# Mutations in a minibinder against an Actinomycetes response regulator

The target was a response regulator from Actinomycetes.

Target sequence: MTATPGRRLRIIIADDQASVRQGLELLLGALPDFDVVAAAADGRQAVDQVAEHHPDAILLDLHMPVMDGVEATRILTAEHPEVAIVVLTTYFDDASVLDALRGGARSYLTKDADRKDIAHALRAAADGLAVFDPRVHAALLSA

Starting binder sequence: SNKELKKKIKEILDFLKKNDEFFLYDLFEVILKKAKDKEELMQLLDMFEKFIDDWKAEGRDEIKELLKEFKKLVKKDSFDSIKDAVKDVFDN

The two are predicted to dock like this:
């Protein structure tokens, strides 16, 4: 029984497009074990919101104004190493993906191939596990 | 009507599924199930149209055209009829 439900995973969504932030918030917020605690429109806001809210994980787009996701990843890893960084972007072969992973991102997903696994990736990342698009796995092995 | 609503919802879902747009499929389902009245449903459908462009969905022009037709049906029909159509589509 749940007189007390299990702890909800607290996440931040960072993407420069308002519709994407709203849609992901609605989609993930419909899940009983998720709490979207803040949203950010650029990398500076993402860093600030993490500092303010102390989430378990951040779903982070790489291509944002002011401060991009690669730079945000490096700052977050240095300043908030306990927060799991999951990158979600449109393109697999973006060189920025590899830079973000080297900078400390735990997982990388594309918007087309792994959409059904976003929730899964966030849960795994908060538990210290990495989830990758299979194409990323192959690229990492061949590097 | 309920028949027209169900047909258009299925048409949108089938198109999204055919194009492997599973984020959009799930988001559309959530929108239809969570809206509390026609005003909120229309607002969420407007957001969904913008999401489709920003997500760079495959076939986005056709999805948006189907949504325009669906929005016309939403405006004409009662919210109870819309809820019944949604229930019929997703519960079967």
């Amino acid at each position: 029984m749940t007189a007390t439900p299990g702890r909800r995973l607290r996440i931040i969504i960072a993407d420069d497009q308002a519709s994407v932030r709203q849609g992901l918030e609605l989609l993930l917020g419909a899940l009983p074990d998720f709490d979207v605690v803040a949203a950010a429109a650029d990398g500076r806001q993402a860093v600030d919101q993490v500092a303010e809210h102390h989430p378990d994980a951040i779903l982070l787009d790489l291509h944002m104004p002011v401060m991009d996701g690669v730079e945000a990843t490096r700052i977050l890893t240095a300043e908030h190493p306990e927060v799991a960084i999951v990158v979600l972007t449109t393109y697999f072969d973006d060189a920025s993906v590899l830079d973000a992973l080297r900078g400390g991102a735990r997982s990388y997903l594309t918007k087309d191939a792994d959409r059904k696994d976003i929730a899964h990736a966030l849960r795994a990342a908060a538990d210290g596990l990495a989830v990758f698009d299979p194409r990323v796995h192959a690229a990492l092995l061949s590097a | 009507s309920n028949k027209e609503l169900k047909k258009k919802i299925k048409e949108i879902l089938d198109f999204l599924k055919k194009n492997d747009e599973f984020f959009l499929y799930d988001l559309f389902e959530v929108i239809l199930k969570k809206a509390k009245d026609k005003e909120e449903l229309m607002q969420l459908l407007d957001m969904f149209e913008k999401f489709i462009d920003d997500w760079k969905a495959e076939g986005r022009d056709e999805i948006k055209e189907l949504l325009k037709e669906f929005k016309k049906l939403v405006k004409k029909d009662s919210f109870d009829s819309i809820k019944d159509a949604v229930k019929d589509v997703f519960d079967n």

All structures and binding effects described here were computed, and none was measured.

## Glutamate 40 to glutamine and leucine 44 to tryptophan

This mutant ranked higher than the starting binder and became the parent sequence. In the binder's third helix, Leu44 had only grazed target Leu26, whereas the larger Trp44 packed against it. Position 40 made no steady target contact before or after. Added hydrophobic contact may have helped, but neither mutation was tested alone.

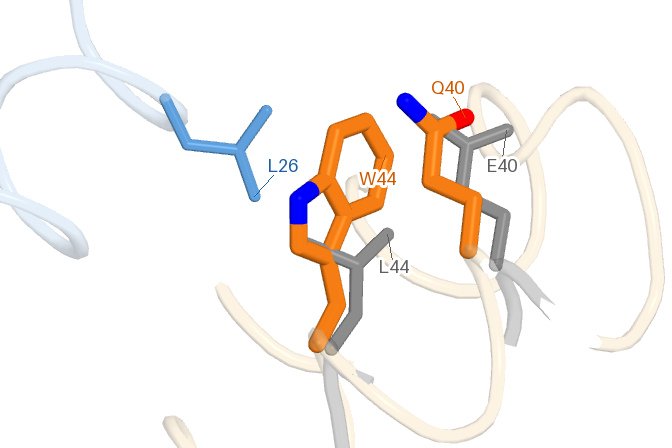
Leucine 44 to tryptophan and glutamate 40 to glutamine, with old side chains in gray, new ones in orange and target Leu26 in blue. The close-ups each come from a single predicted structure, whose polar contacts are dashed; only those that persist from model to model count as bonds in the text.

## Phenylalanine 22 to histidine and tryptophan 55 to tyrosine

The pair was predicted to be deleterious and was dropped. Binder Tyr55 kept tryptophan's packing on target Lys111 and hydrogen-bonded to the backbone of Lys111 and Asp112, but lost Val20. Binder His22 packed on target Asp114, which Phe22 had scarcely reached, while binder Phe23 lost that contact. Binder Glu29 gained a salt bridge to target Arg115. The new polar interactions apparently did not offset the lost packing.

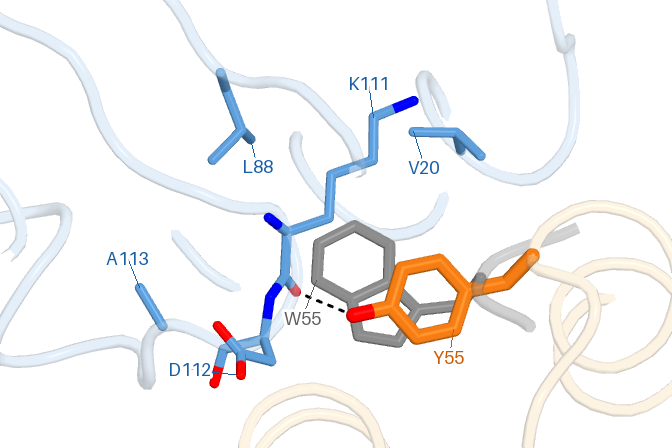
Tryptophan 55 to tyrosine, with target Val20, Lys111 and Asp112.

## Phenylalanine 23 to leucine and tryptophan 55 to tyrosine

This combination outperformed the parent sequence in silico and replaced it. In the second helix, binder Leu23 retained target Leu27, Asp114 and Ile118, exchanging Leu24 for Arg115. Binder Tyr55 packed only on target Lys111, and contact with target Leu27 passed from binder Val30 to binder Leu27. Since Tyr55 also appeared in the preceding mutant, a better fit of the smaller leucine was the likelier source of the gain.

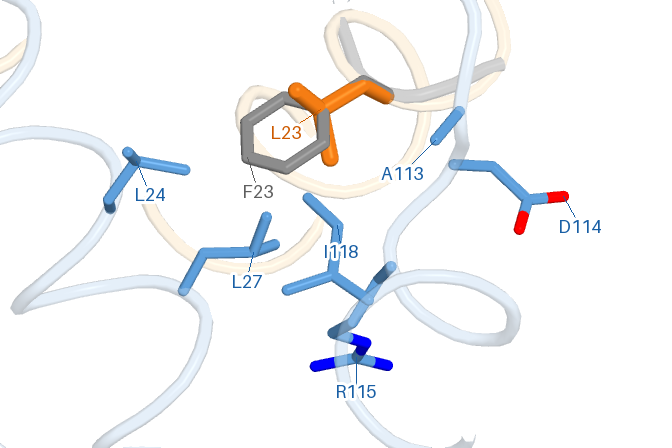
Phenylalanine 23 to leucine, with target Leu24, Leu27, Asp114, Arg115 and Ile118.

## Aspartate 20 to glycine and lysine 50 to glutamine

These mutations were predicted to be neutral and were not kept. Binder Gln50 packed on target Ser19, which lysine had only brushed, and binder Phe51 gained a backbone hydrogen bond to that serine. Binder loop position 20 remained without steady target contact.

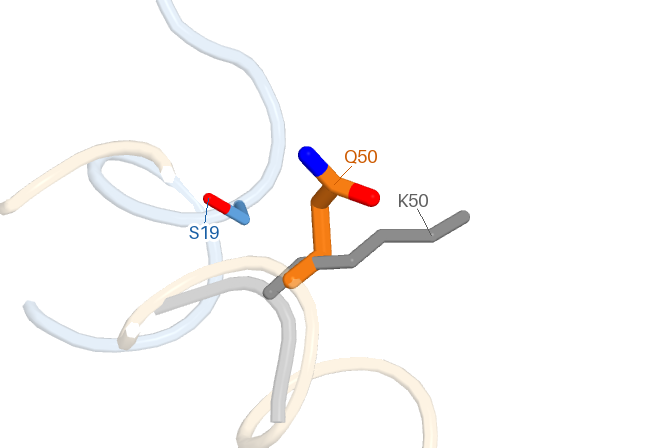
Lysine 50 to glutamine, with target Ser19.

## Asparagine 2 to serine and phenylalanine 22 to histidine

The ranking hardly moved, so the parent sequence stayed. Binder His22 again packed on target Asp114, while position 2 never engaged the target steadily. This suggested that histidine alone had not caused the earlier decline, although the background now differed.

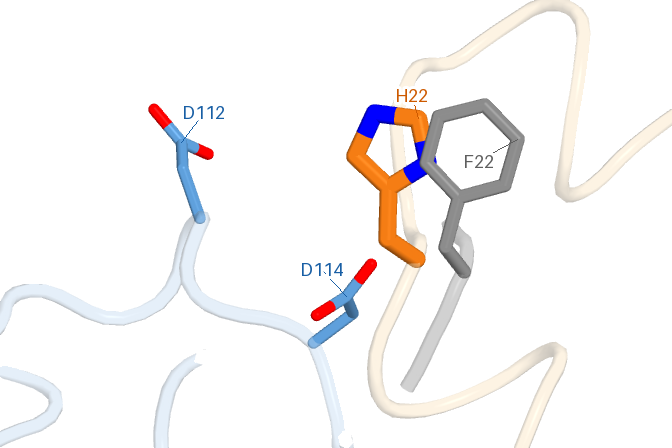
Phenylalanine 22 to histidine, with target Asp112 and Asp114.

## Alanine 57 to valine and phenylalanine 70 to leucine

This mutant performed like the parent sequence in silico and was set aside. Neither binder position, in a loop and the fourth helix respectively, contacted the target steadily. Elsewhere, binder Asp54 gained a hydrogen bond to target Gln17, and binder Leu23 lost target Arg115.

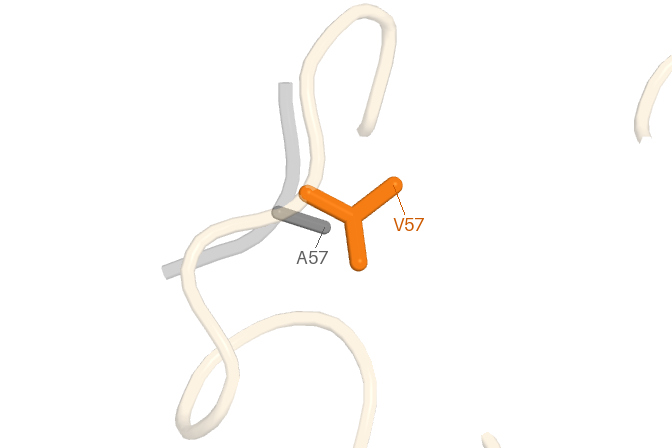
Alanine 57 to valine, with no target residue near enough to draw.

## Phenylalanine 51 to leucine and aspartate 54 to serine

Together these were expected to hurt binding and were discarded. Binder Phe51 had covered target Ser19, Val20 and Gly23, but leucine missed the glycine, whose lack of a side chain leaves room for a flat ring. Binder Ser54 kept aspartate's hydrogen bond to target Ser19 and replaced packing on Gln17 with a hydrogen bond. Losing either the ring or the carboxylate could have been responsible.

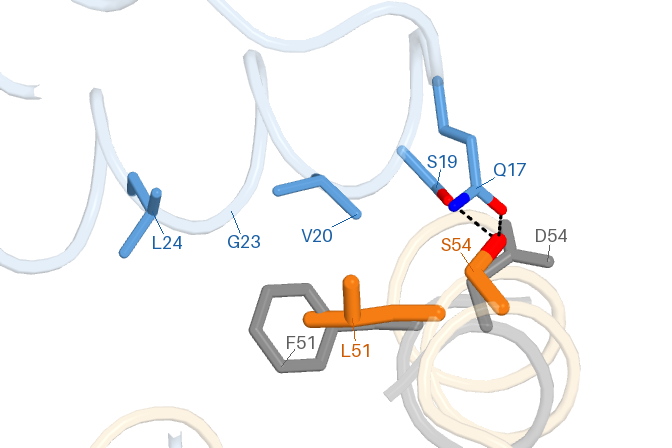
Phenylalanine 51 to leucine and aspartate 54 to serine, with target Gln17, Ser19, Val20 and Gly23.

## Lysine 50 to glutamine and valine 74 to alanine

No appreciable effect was computed, and the parent sequence was retained. Binder Gln50 once more tightened the contact with target Ser19 without evident benefit. Position 74, in the binder's fourth helix, had no steady target contact as either residue.

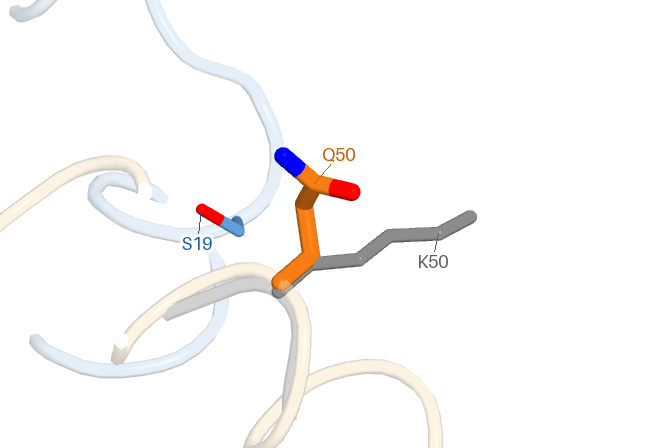
Lysine 50 to glutamine, with target Ser19.

## Valine 30 to isoleucine and methionine 47 to phenylalanine

The mutant ranked far lower and was rejected. Binder Phe47 kept methionine's contacts with target Ser19, Gln22 and Gly23 and added Leu26. Binder Ile30 touched target Leu27 instead of Leu26 and Ala30, where valine had rested. The bulkier side chains may have disturbed how the binder's helices sat on the target helix.

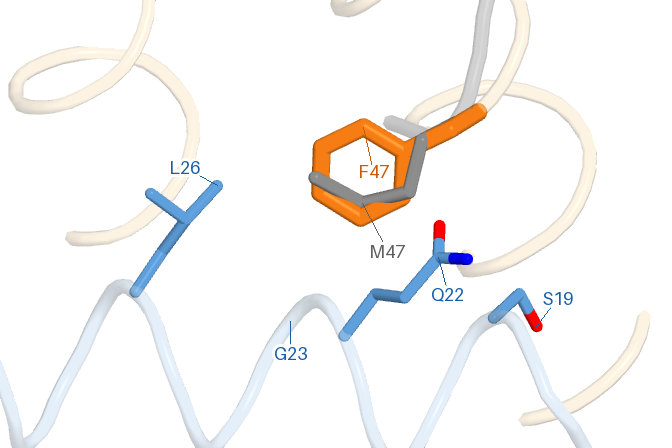
Methionine 47 to phenylalanine, with target Ser19, Gln22, Gly23 and Leu26.

## Phenylalanine 22 to tyrosine and leucine 23 to methionine

The predicted effect was neutral, and neither mutation was adopted. Binder Met23 preserved leucine's packing on target Leu27, Asp114 and Ile118, though not Arg115, suggesting that another nonpolar chain of similar size fitted. Binder Tyr22, like phenylalanine, only skimmed target Asp114, and binder Leu27 lost target Leu26.

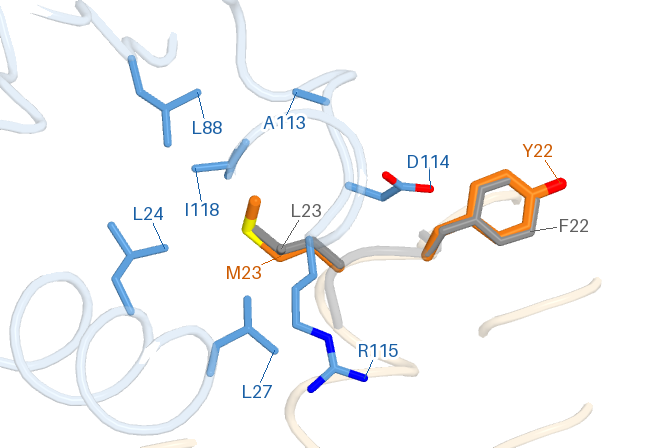
Leucine 23 to methionine and phenylalanine 22 to tyrosine, with target Leu27, Asp114, Arg115 and Ile118.

## Leucine 23 to tyrosine and tyrosine 55 to glutamine

This pair was computed to be strongly unfavorable and was dropped. Binder Tyr23 kept target Leu27 and Ile118 and gained Leu24, but lost Asp114 and Arg115. Binder Gln55 added target Val20 to the Lys111 contact. Binder Leu27 lost target Leu27, and binder Phe51 lost target Gly23. The larger ring at position 23 may have displaced this packing, although removing the ring at position 55 could also have mattered.

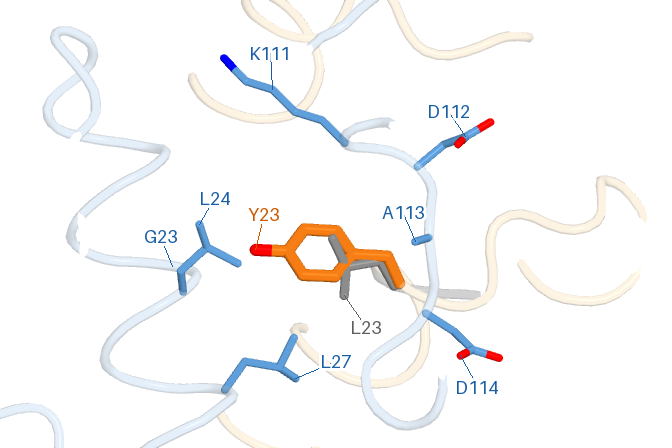
Leucine 23 to tyrosine, with target Leu24, Leu27 and Asp114.

## Leucine 27 to phenylalanine and phenylalanine 51 to leucine

The mutant underperformed in silico and was not kept. Binder Phe27 held target Gly23 and Leu27 but traded Leu26 for Leu24, and binder Leu51 again missed target Gly23. Binder Leu23 lost target Leu27 and Arg115, while binder Val30 shifted from target Ala30 to Leu27. A new hydrogen bond between binder Lys56 and target Tyr91 apparently did not compensate.

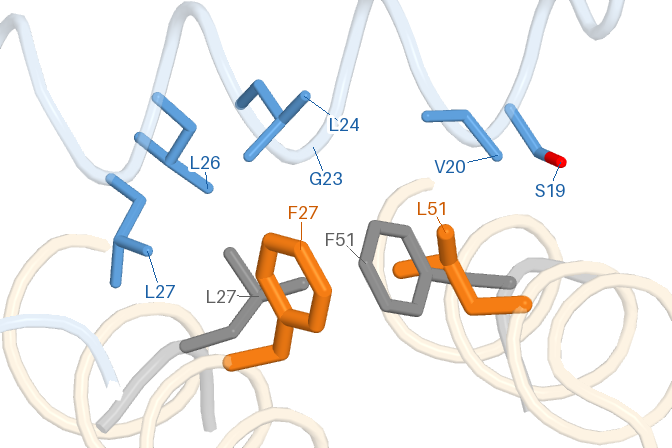
Leucine 27 to phenylalanine and phenylalanine 51 to leucine, with target Gly23, Leu24, Leu26 and Leu27.

## Tryptophan 44 to asparagine and aspartate 77 to alanine

This mutant ranked level with the parent sequence, which remained in place. Binder Asn44 largely gave up tryptophan's contact with target Leu26, and binder Met47 lost target Ser19. Binder loop position 77 made no steady contact either way. Trp44 therefore seemed dispensable here, leaving the first mutant's gain without a clear explanation in the contacts.

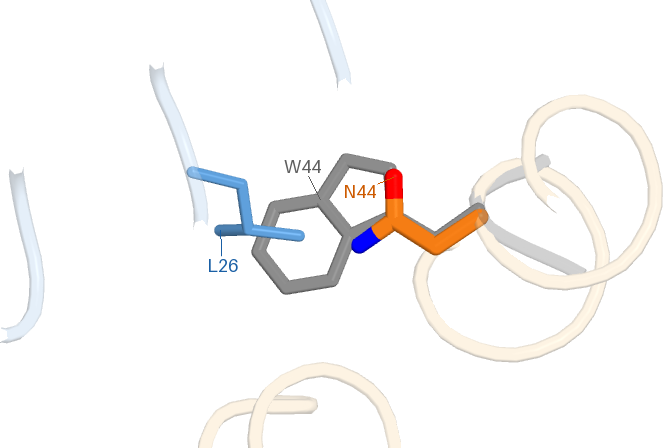
Tryptophan 44 to asparagine, with target Leu26.

## Aspartate 26 to proline and phenylalanine 51 to histidine

These mutations were predicted to be severely deleterious and were discarded. No reliable bound arrangement emerged, so new contacts could not be assigned. Binder Asp26 had packed on target Arg115, and proline may have distorted its helix. Histidine also put a more polar ring at the binder position that had covered target Val20 and Gly23.

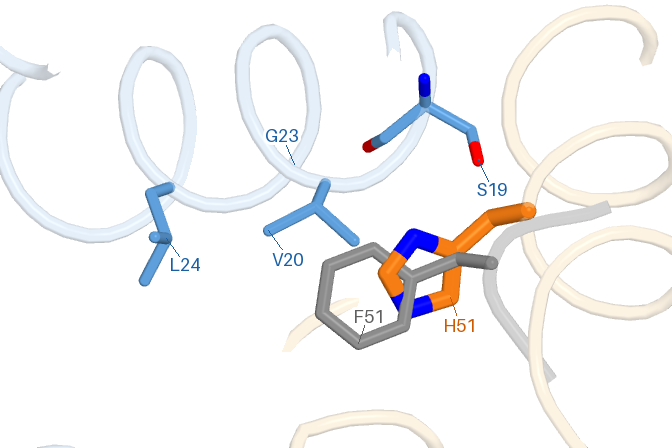
Phenylalanine 51 to histidine, with target Ser19, Val20 and Gly23.

## Leucine 23 to alanine and phenylalanine 51 to leucine

A large drop in rank ruled this mutant out. Binder Ala23 lost target Leu27, Asp114, Arg115 and Ile118, touching only Asp112. Binder Leu51 again lacked the Gly23 contact, and binder Leu27 lost target Leu27. The decline exceeded those of the other Leu51 mutants, suggesting that alanine was too small for its site.

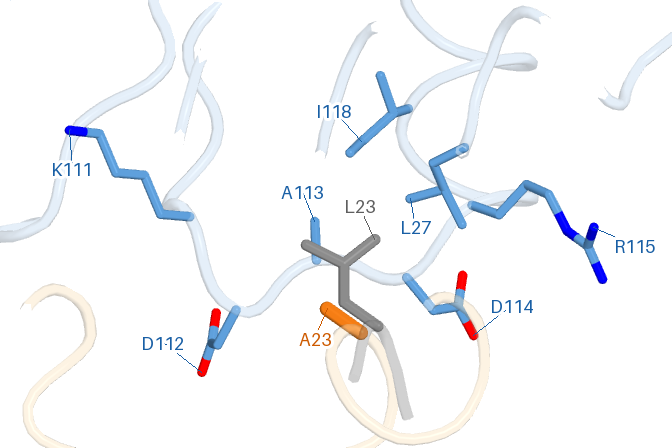
Leucine 23 to alanine, with target Leu27, Asp112, Asp114, Arg115 and Ile118.

## Leucine 27 to phenylalanine and valine 30 to isoleucine

The pair was computed to be unfavorable and was not adopted. Binder Phe27 kept target Gly23 and Leu27 but lost Leu26, while binder Ile30 added target Leu27 to valine's contacts. Binder Met47 lost target Ser19 and Gly23. Extra bulk on the binder's second helix may have pushed its third helix out of position.

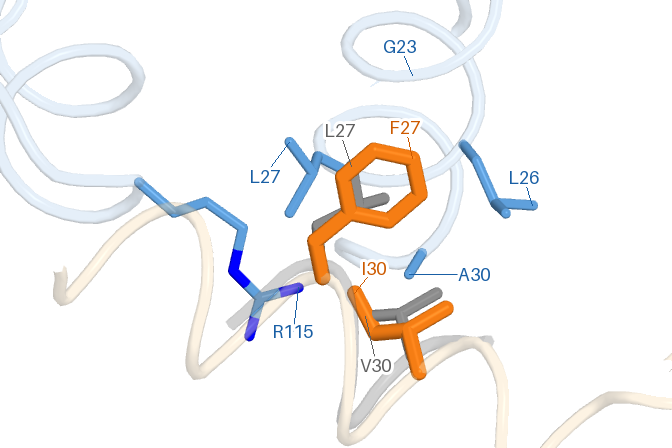
Valine 30 to isoleucine and leucine 27 to phenylalanine, with target Gly23, Leu26, Leu27 and Ala30.

## Phenylalanine 51 to tyrosine and aspartate 54 to glutamate

These substitutions were expected to hurt binding greatly and were rejected. Binder Tyr51 kept phenylalanine's packing and added a backbone hydrogen bond to target Ser19. Binder Glu54, like aspartate, packed on target Gln17 and hydrogen-bonded to Ser19. The contacts did not explain the decline.

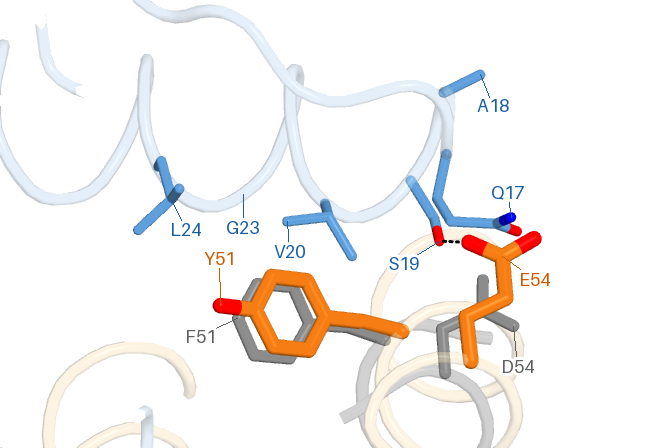
Phenylalanine 51 to tyrosine and aspartate 54 to glutamate, with target Gln17, Ser19, Val20 and Gly23.

## The resulting design and the target's preferences

The best design carried Leu23, Gln40, Trp44 and Tyr55. It ranked far higher than the starting binder, and its interface was predicted with confidence.

Final binder sequence: SNKELKKKIKEILDFLKKNDEFLLYDLFEVILKKAKDKEQLMQWLDMFEKFIDDYKAEGRDEIKELLKEFKKLVKKDSFDSIKDAVKDVFDN

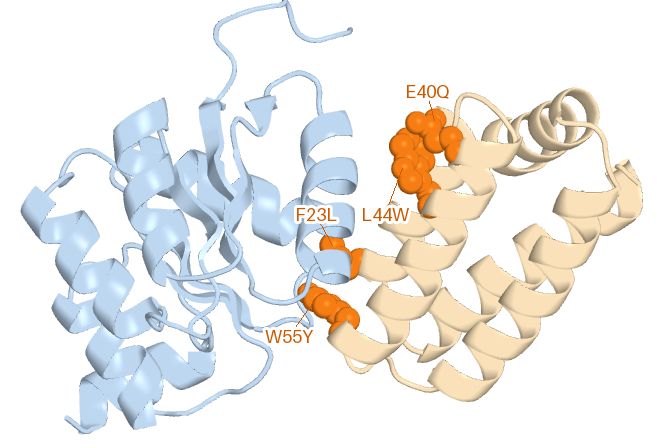
The final complex, with the target in pale blue, the binder in pale orange and side chains differing from the start as orange spheres.

The predictions favored nonpolar side chains of moderate size on the binder's second helix: leucine or methionine at position 23 against target Leu27, Asp114 and Ile118, Leu27 over target Gly23, Leu26 and Leu27, and Val30 against target Leu26 and Ala30. Binder Asp26 lay against target Arg115.

On the third helix, they favored Met47 and Phe51 around target Gly23, with Asp54 hydrogen-bonding to target Ser19. Tyr55 on target Lys111 accompanied a gain only alongside Leu23. Binder positions 22, 44 and 50 tolerated the polar replacements tried.

Because mutations came in pairs, individual blame remained uncertain. The predictions nevertheless argued against alanine or tyrosine at binder position 23, proline at 26, glutamine at 55, extra bulk at 27, 30 or 47, and the tested replacements of Phe51 and Asp54. Added hydrogen bonds did not reliably improve a design.